Side-chain replacements in an antibody Fv against a Paraburkholderia zinc finger protein

A site built mostly from loops offers a binder exposed backbone as well as side chains, and any polar group buried there needs a partner to make up for the water it loses. The site on this target, a zinc finger CHC2-type domain-containing protein from Paraburkholderia, posed that problem with a mix of charged, polar and hydrophobic residues.

Target sequence: MPSDIIAVVSQFVSLQQGLRAYWGRCPFHDERGMTHFSVNPATQRFYCFGCGRGGGVDDFLRYIEERGKQR

Starting Fv: VH: EVKLLESGGGLVQPGGSQKLSCAASGFTFSNYYMSWVRQAPGKGLEWIGEIDLKGTTTNYTPSLKDKFIISRDNAKNTLYLQMSKVRSEDTALYYCARINPESSDYWGQGTTLTVSS VL: DIVMTQAAFSNPVTLGTSASISCRSSKSLVLIPGLTMLYWYLQKPGQSPQLLIYQGSYRFSGVPDRFSSSGSGTDFTLRISRVEAEDVGVYYCAQGLKYPITFGGGTKLEIK

Modelled complex:
Amino acid sequence: MPSDIIAVVSQFVSLQQGLRAYWGRCPFHDERGMTHFSVNPATQRFYCFGCGRGGGVDDFLRYIEERGKQR
Amino acid sequence: EVKLLESGGGLVQPGGSQKLSCAASGFTFSNYYMSWVRQAPGKGLEWIGEIDLKGTTTNYTPSLKDKFIISRDNAKNTLYLQMSKVRSEDTALYYCARINPESSDYWGQGTTLTVSS
Amino acid sequence: DIVMTQAAFSNPVTLGTSASISCRSSKSLVLIPGLTMLYWYLQKPGQSPQLLIYQGSYRFSGVPDRFSSSGSGTDFTLRISRVEAEDVGVYYCAQGLKYPITFGGGTKLEIK
Repeated sequence: MPSDIIAVVSQFVSLQQGLRAYWGRCPFHDERGMTHFSVNPATQRFYCFGCGRGGGVDDFLRYIEERGKQR
Repeated sequence: EVKLLESGGGLVQPGGSQKLSCAASGFTFSNYYMSWVRQAPGKGLEWIGEIDLKGTTTNYTPSLKDKFIISRDNAKNTLYLQMSKVRSEDTALYYCARINPESSDYWGQGTTLTVSS
Repeated sequence: DIVMTQAAFSNPVTLGTSASISCRSSKSLVLIPGLTMLYWYLQKPGQSPQLLIYQGSYRFSGVPDRFSSSGSGTDFTLRISRVEAEDVGVYYCAQGLKYPITFGGGTKLEIK
């Protein structure tokens, strides 16, 4: 089921709606950065302003898998 | 129209406990992080903490972490602040707020907690 | 914690002239080039705070264009052109870069 990026990311990250993007805490790094993880529904891409990771749904799922193996 | 209405303030003795409530309306409450901010009489603003959409994760100002617990009930559109072991320096006007990176546009009128010394 | 510093009072201003309010942070608020996690609030007498400027220089919806913010990564100025009576209140800067969110002590704008 190829998915809207908001639907996929929301399973892992609490996303709140902003003016143009959704915002939450980055699931890939553990620093005291605030809700600097963004997901753009129009472009179907995420970006973390804290750690610099970004991409589409497939990239997001890959990063989630990588974080899970390190835990 | 977005509205945030705090309640539950009043006079409390030192060492006591108090639970503040914030009733939200005019927006989908469960889609937003929520925050508490306080303002002591004649003083500036102090952020207390925030809670995520489902109440799974909270963040607090470190000095307040062991005294205050933020929670929410999305079925009742209500945000809570549980305070314990209050001291005179906890006397303040307590605001409920919806704050996010692009639009921090809604604050309640606040509810006053007075801790007698 | 990031400390935000403001003077408690601005110089009193005449209606229709410009005012400037300064804020300094203990650390750079630049998240990336072009994105600074600085916010400005106005608290009018007897009211709750209201957002004026977010993310460095963006005016919040409904805020007149006579409000503007400029600065470097640690030194910021809110400028109010053509000051009006309804601009009276206390102006707070805040940072949204790192937990905990911190506010400056507030600067009271006074009219001559």

All structures and effects described here came from computation, and none from experiment. Numbering runs sequentially along each chain and follows no antibody scheme. Binder residues are marked VH or VL, and unmarked residues belong to the target. Each variant was made from the best design up to that point, called the reference, and compared with it.

The first variant was VH D52→E / VH I99→V / VL K98→Y. The old residues made only marginal contact: the aspartate with S14 and R25, the isoleucine with Q16, and the lysine with R32 and M34. The result was likely on par with the reference and was not kept. The Fv sat in a different pose, with VH V99 against R20, VL Y98 grazing L19 and VH E52 lacking a stable partner, so little could be inferred about any single replacement.

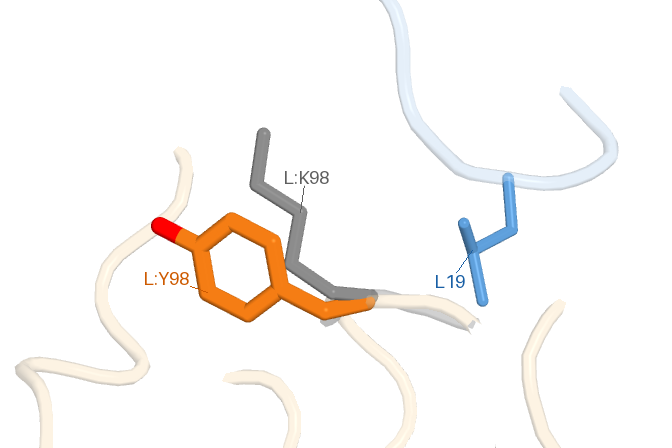
VL K98→Y near L19, with the old binder laid onto the new pose, the old side chain in gray, the new one in orange and the target in blue. Here and below, any dashes link polar atoms that lie close in one sampled model; the text goes by what most predictions agree on, which may be fewer bonds.

VH Y32→N replaced a CDR-H1 ring that rested on Q17 with a small amide. Under this replacement, predicted binding was essentially unaffected, and the reference stood. The asparagine had no lasting contact with the target, and VL Y99 lost its hydrogen bond to R25. Neither that bond nor the ring's packing seemed to have contributed much.

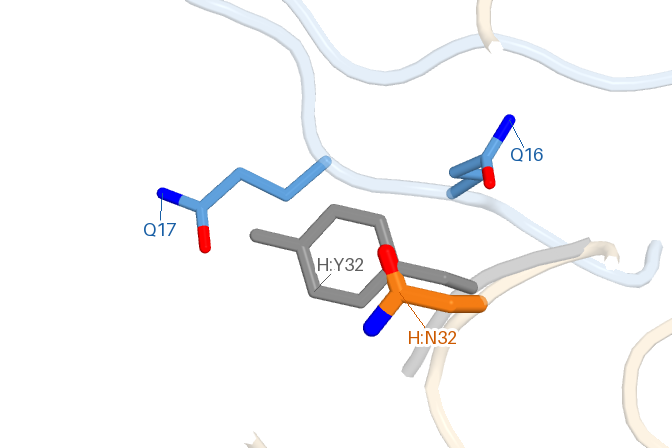
VH Y32→N beside Q16 and Q17.

VH D52→S shortened and neutralized the CDR-H2 aspartate that brushed S14 and R25. With serine in place, predicted affinity fell, and the variant was dropped. It could not be placed reliably on the target. The aspartate's faint contacts did not explain the loss, although a negative charge near R25 may have been useful.

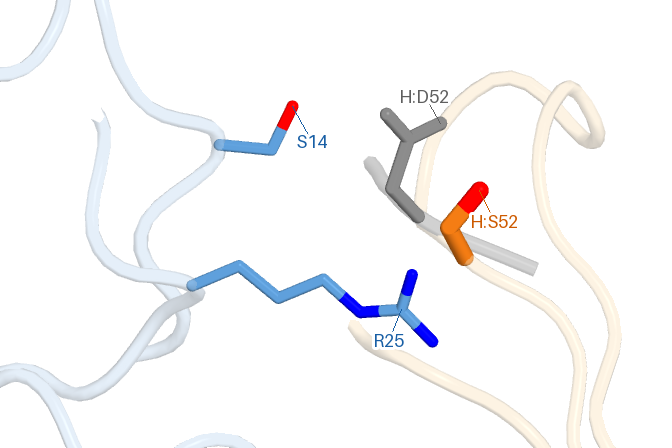
VH D52→S with S14 and R25.

VH T57→D put an acid in place of a CDR-H2 threonine that lay against R25. Binding held steady in the model, and the threonine stayed. The aspartate formed a salt bridge with R25, while VL Y99 lost its hydrogen bond to the same arginine. One polar interaction may simply have been traded for another.

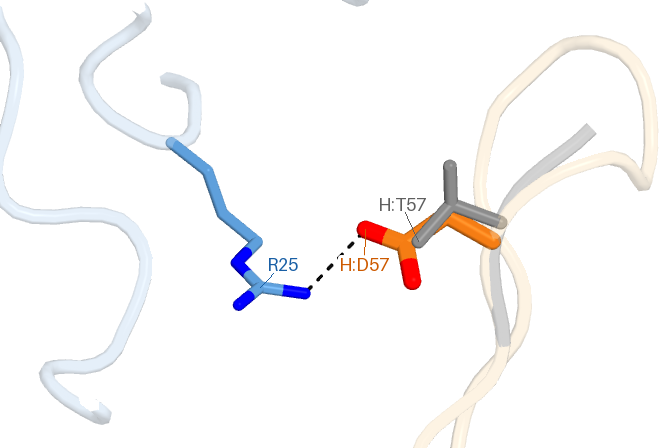
VH T57→D next to R25.

VH Y32→F / VH Y33→S changed neighboring CDR-H1 tyrosines. The first leaned on Q17, and the second packed against S14, Q16 and T35, with hydrogen bonds to the S14 backbone and, through its own backbone, to Q16. The complex was predicted to form less readily, and the pair was set aside. No dependable pose emerged. Since VH Y32 had already tolerated a more drastic change, losing the VH Y33 ring was the likelier cause, though that replacement was not tested alone.

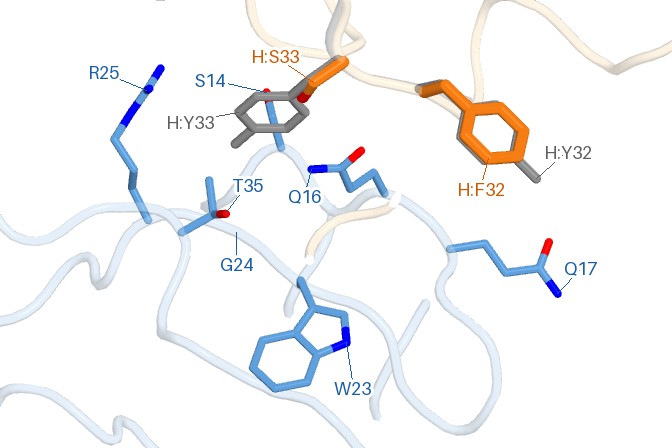
VH Y32→F / VH Y33→S laid onto the earlier design's pose, with target residues including S14, Q16, Q17 and T35.

VL L97→V shortened a CDR-L3 leucine that only skimmed G33, M34 and H36. This was likely a better binder than the reference and took its place. VL V97 made a backbone-to-backbone hydrogen bond with M34. As that bond did not involve the side chain, the β-branched valine may have helped indirectly, by favoring a loop shape that brought the main chains together.

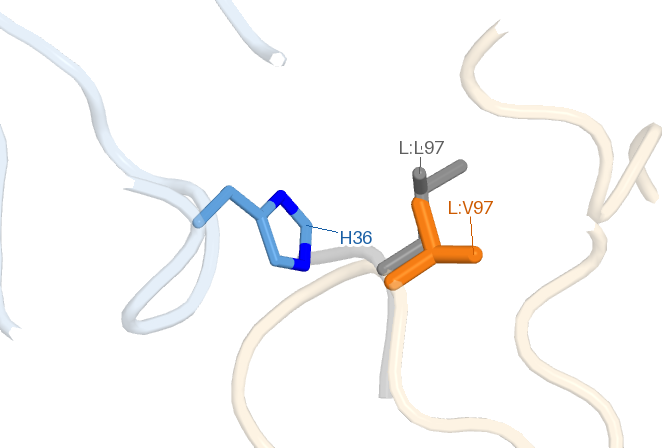
VL L97→V near H36.

VH L53→H placed an imidazole where a CDR-H2 leucine had nestled against S14 and L15. Under this replacement, predicted binding was far worse, and the leucine was retained. The variant had no trustworthy pose from which to read contacts. Possibly the flat, rigid ring could not fit where a more flexible side chain had.

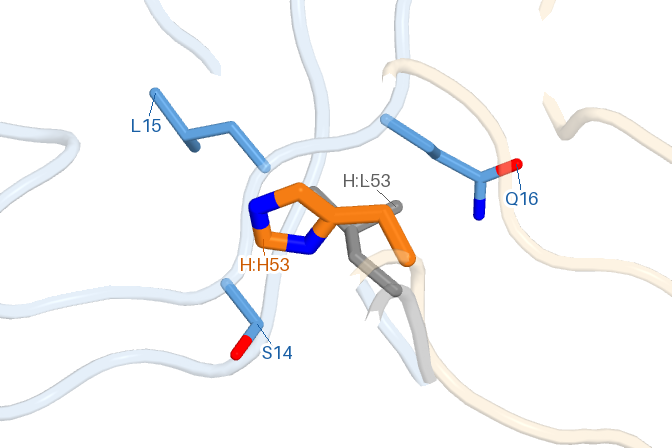
VH L53→H with S14, L15 and Q16.

VL I32→H introduced the same ring in CDR-L1, replacing an isoleucine in contact with F49. With histidine here, predicted affinity rose, and the variant became the reference. VL H32 kept the contact with F49 and also reached Y47. An imidazole can pack face-on or edge-on with aromatic rings, which probably suited this patch.

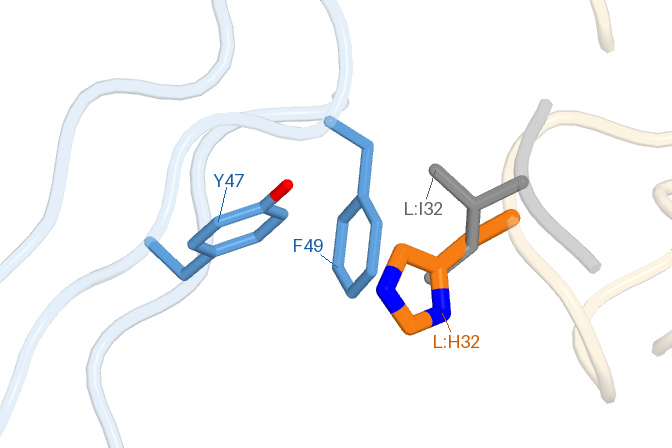
VL I32→H beside Y47 and F49.

Next came VL L35→Y / VL Y58→R / VL G96→L. The leucine had rested on F49, the CDR-L2 tyrosine had no regular partner on the target, and the glycine backbone had hydrogen-bonded to H36. Modelled binding rose, and all three replacements entered the reference. VL Y35 packed against F49 and H36 and hydrogen-bonded to the latter, VL L96 kept the backbone bond while adding contact with M34, and VL R58 remained unengaged. Elsewhere, VH N31 bonded to Q17, VL M37 met H36 and VL K98 met R32, while CDR-H3 gave up contacts with Q16 and L19. Fuller packing around M34 and H36 was a plausible reason for the gain, but no single replacement could be credited.

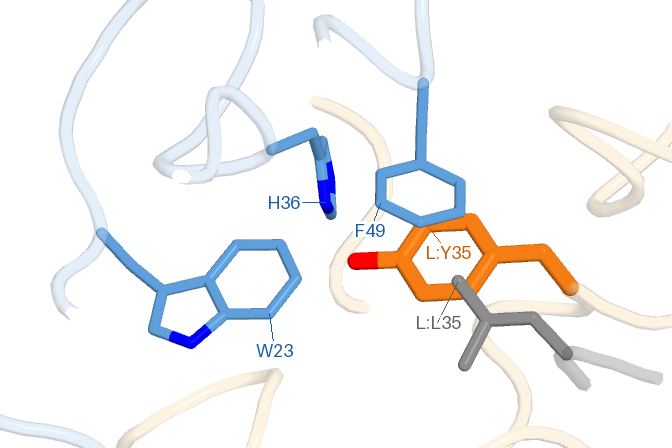
VL L35→Y with W23, H36 and F49.

VL P33→A / VL Y35→L replaced a proline that had no consistent target contact and restored leucine where the tyrosine had engaged H36 and F49. The complex was expected to form more readily, making this the new reference. VL A33 lay against Y47 and F49, and VL L35 against W23 and F49. VH E102 regained its packing on L19 and its bonds to the L19 and R20 backbone, although VL H32 lost a hydrogen bond to Y47 and VL K98 left R32. Together, the replacements may have let CDR-L1 settle more closely onto the aromatic surface.

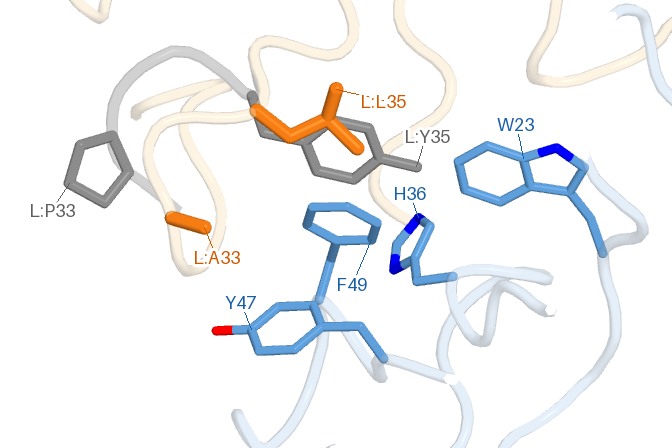
VL P33→A / VL Y35→L with W23, H36, Y47 and F49.

VH E102→D / VL L35→P altered both chains. The CDR-H3 glutamate had lain along G18, L19, R20 and W23, hydrogen-bonding to W23 and the backbone of L19, R20 and A21, while the leucine had touched W23 and F49. This was likely a far poorer binder than the reference and was discarded. VH D102 no longer bonded to A21, packed against R20 or paired its main chain with that of L19. VL P35 kept F49 but lost W23, and VL A33 came away from F49. A shorter acid and a more constrained CDR-L1 could both have contributed.

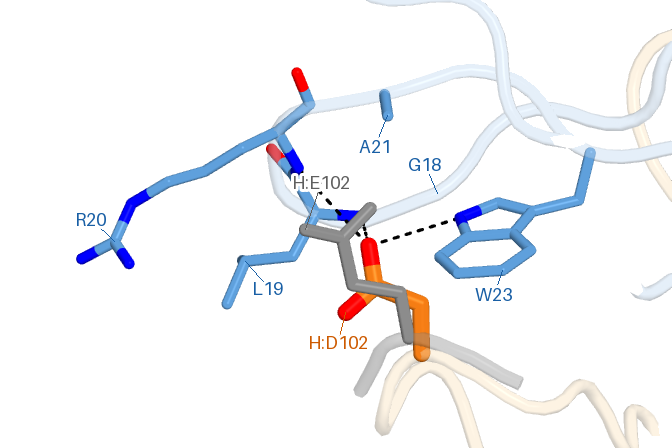
VH E102→D with G18, L19, R20, A21 and W23.

VH Y33→W / VH E102→D paired the same shortening of the glutamate with a larger ring in place of the tyrosine on S14, Q16 and T35. Under these replacements, computed binding was worse, and neither was kept. VH W33 preserved the tyrosine's contacts, added a hydrogen bond to S14 and reached R25, whereas VH D102 showed the same losses as before. Suspicion fell on the aspartate, one methylene shorter than glutamate, although a cost from the bulkier tryptophan could not be excluded.

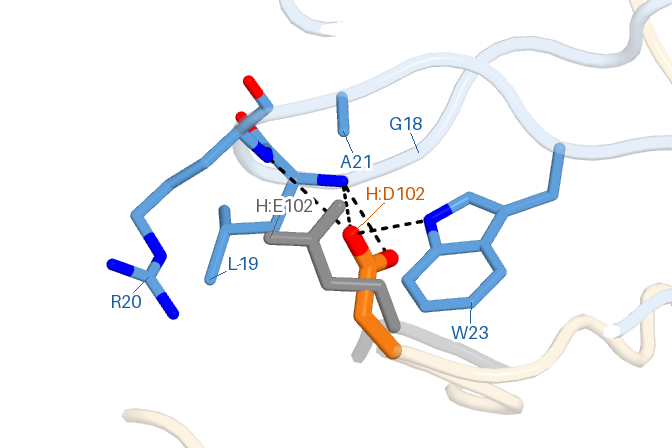
VH E102→D beside the G18 to A21 loop and W23.

VH P101→D / VL Y99→F put a charge in place of the CDR-H3 proline lying on W23 and removed the hydroxyl from the tyrosine covering G33 and M34. With both in the binder, predicted affinity fell sharply, so the reference stood. The pose changed: both new residues contacted L19, and VH D101 bonded to the R20 and A21 backbone. The added carboxylate may have competed for the site VH E102 had occupied, but its effect was not separated from that of the phenylalanine.

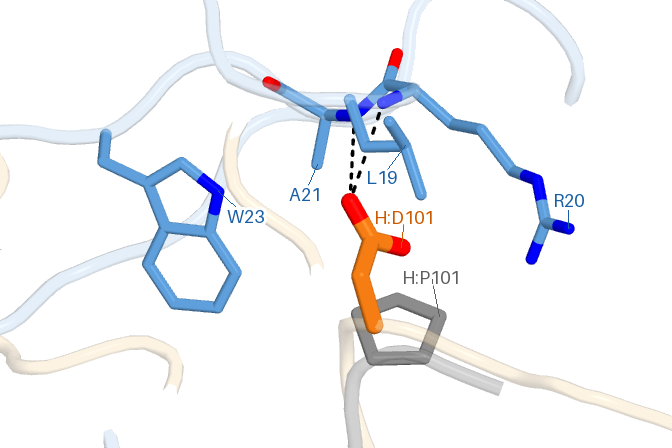
VH P101→D with L19, R20, A21 and W23, the old binder laid onto the new pose.

VH N100→D exchanged an amide that hydrogen-bonded to the Q17 backbone for an acid of nearly the same shape. Binding dropped steeply in the model, and the asparagine stayed. VH D100 only grazed Q16, Q17 and G18, and VH N31 lost its hydrogen bonds to Q17. A new bond from VH D52 to S14 and a salt bridge from VH E102 to R20 did not compensate. The position probably needed a hydrogen-bond donor for a backbone carbonyl, which a carboxylate cannot supply.

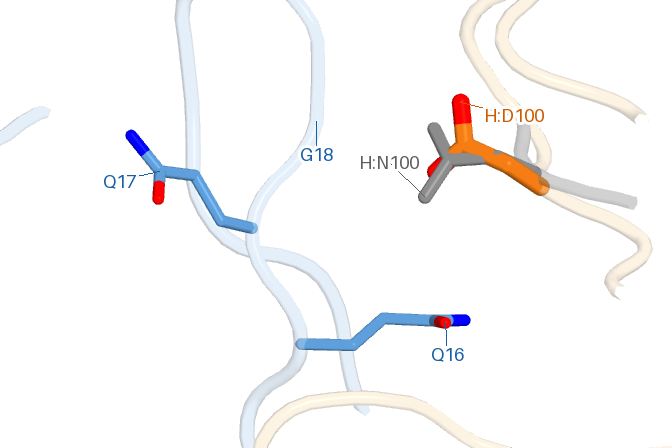
VH N100→D near Q16, Q17 and G18.

VH E50→A truncated a CDR-H2 glutamate that had formed a salt bridge with R25 in the starting design but merely brushed M34 in the reference. The complex was predicted to form less readily, and the variant was not kept. The alanine had no stable target contact, VH Y33 lost its hold on S14, and VH E102 came off G18. The glutamate may therefore have supported the interface indirectly, by positioning nearby residues.

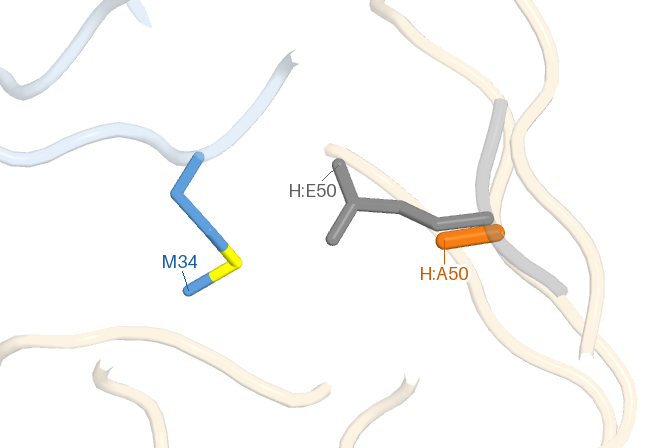
VH E50→A near M34.

VL L35→E put a carboxylate where leucine lay against W23 and F49. This was likely a poorer binder than the reference, which stayed unchanged. VL E35 kept only F49, VH P101 moved from W23 to H36, and VH E102 lost contact with R20. Hydrogen bonds did appear between VH D52 and S14 and between the backbones of VL A33 and F49. A charged group was presumably costly to strip of water beside these aromatic rings.

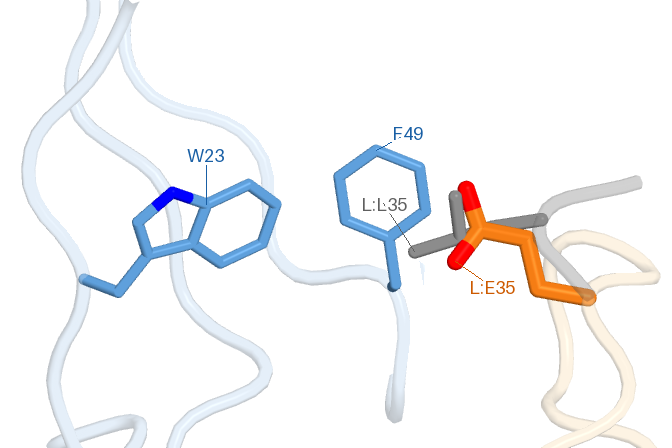
VL L35→E with W23 and F49.

VH L53→Q placed a flexible amide where leucine contacted S14, L15 and Q16. Under this replacement, predicted binding was about the same, and the reference was retained. The glutamine packed against S14 and hydrogen-bonded to the L15 backbone, while VH D52 gained a bond to S14. These bonds may have offset the lost packing, which suggested that histidine's earlier difficulty lay more in shape than in polarity.

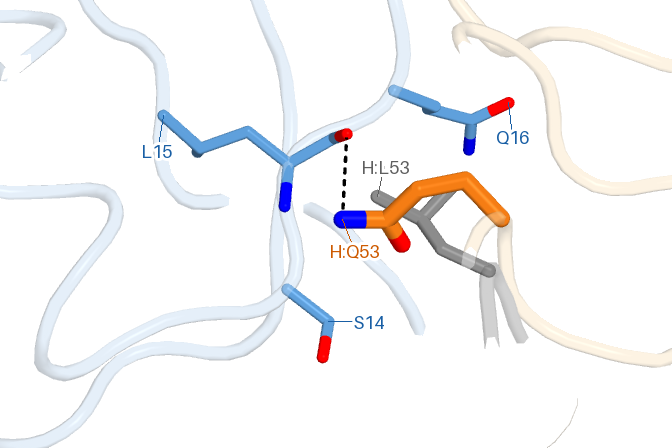
VH L53→Q with S14, L15 and Q16.

The best design overall carried VL I32→H / VL P33→A / VL Y58→R / VL G96→L / VL L97→V, with VL L35 restored and VH unchanged. It was predicted to bind far better than the starting Fv, and its interface was modelled with confidence.

Final Fv: VH: EVKLLESGGGLVQPGGSQKLSCAASGFTFSNYYMSWVRQAPGKGLEWIGEIDLKGTTTNYTPSLKDKFIISRDNAKNTLYLQMSKVRSEDTALYYCARINPESSDYWGQGTTLTVSS VL: DIVMTQAAFSNPVTLGTSASISCRSSKSLVLHAGLTMLYWYLQKPGQSPQLLIYQGSRRFSGVPDRFSSSGSGTDFTLRISRVEAEDVGVYYCAQLVKYPITFGGGTKLEIK

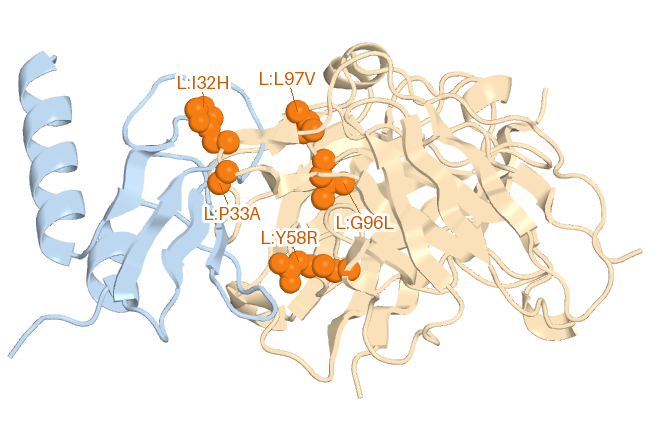
The whole final complex, with the target in pale blue, the binder in pale orange and the side chains that differ from the start as orange spheres.

The predictions favored a binder that covered the target's hydrophobic side chains with VL and met its exposed loop backbone with VH. On the aromatic surface of W23, Y47 and F49, this meant leucines at VL 31 and VL 35, a histidine ring at VL 32 and a small alanine at VL 33. Around G33, M34 and H36, it meant aliphatic residues at VL 96 and VL 97, both bonding to H36 through their backbone, with VL Y99 and VL I101 against M34. Among the retained replacements, only VL H32 and VL V97 were tested singly, and VL R58 had no evident role.

In VH, the predictions favored a donor amide at VH 100 for the Q17 backbone, an acid of glutamate's length at VH 102 for W23 and the L19 to A21 backbone, proline at VH 101 and an aromatic ring at VH 33, with the last three inferred from combined replacements. VH 53 accepted leucine or glutamine, and VH 32 and VH 57 each tolerated a change. The models argued against histidine at VH 53, against removing the acids at VH 50 and VH 52 despite their slight contacts, and against new carboxylates at VH 100, VL 35 and probably VH 101.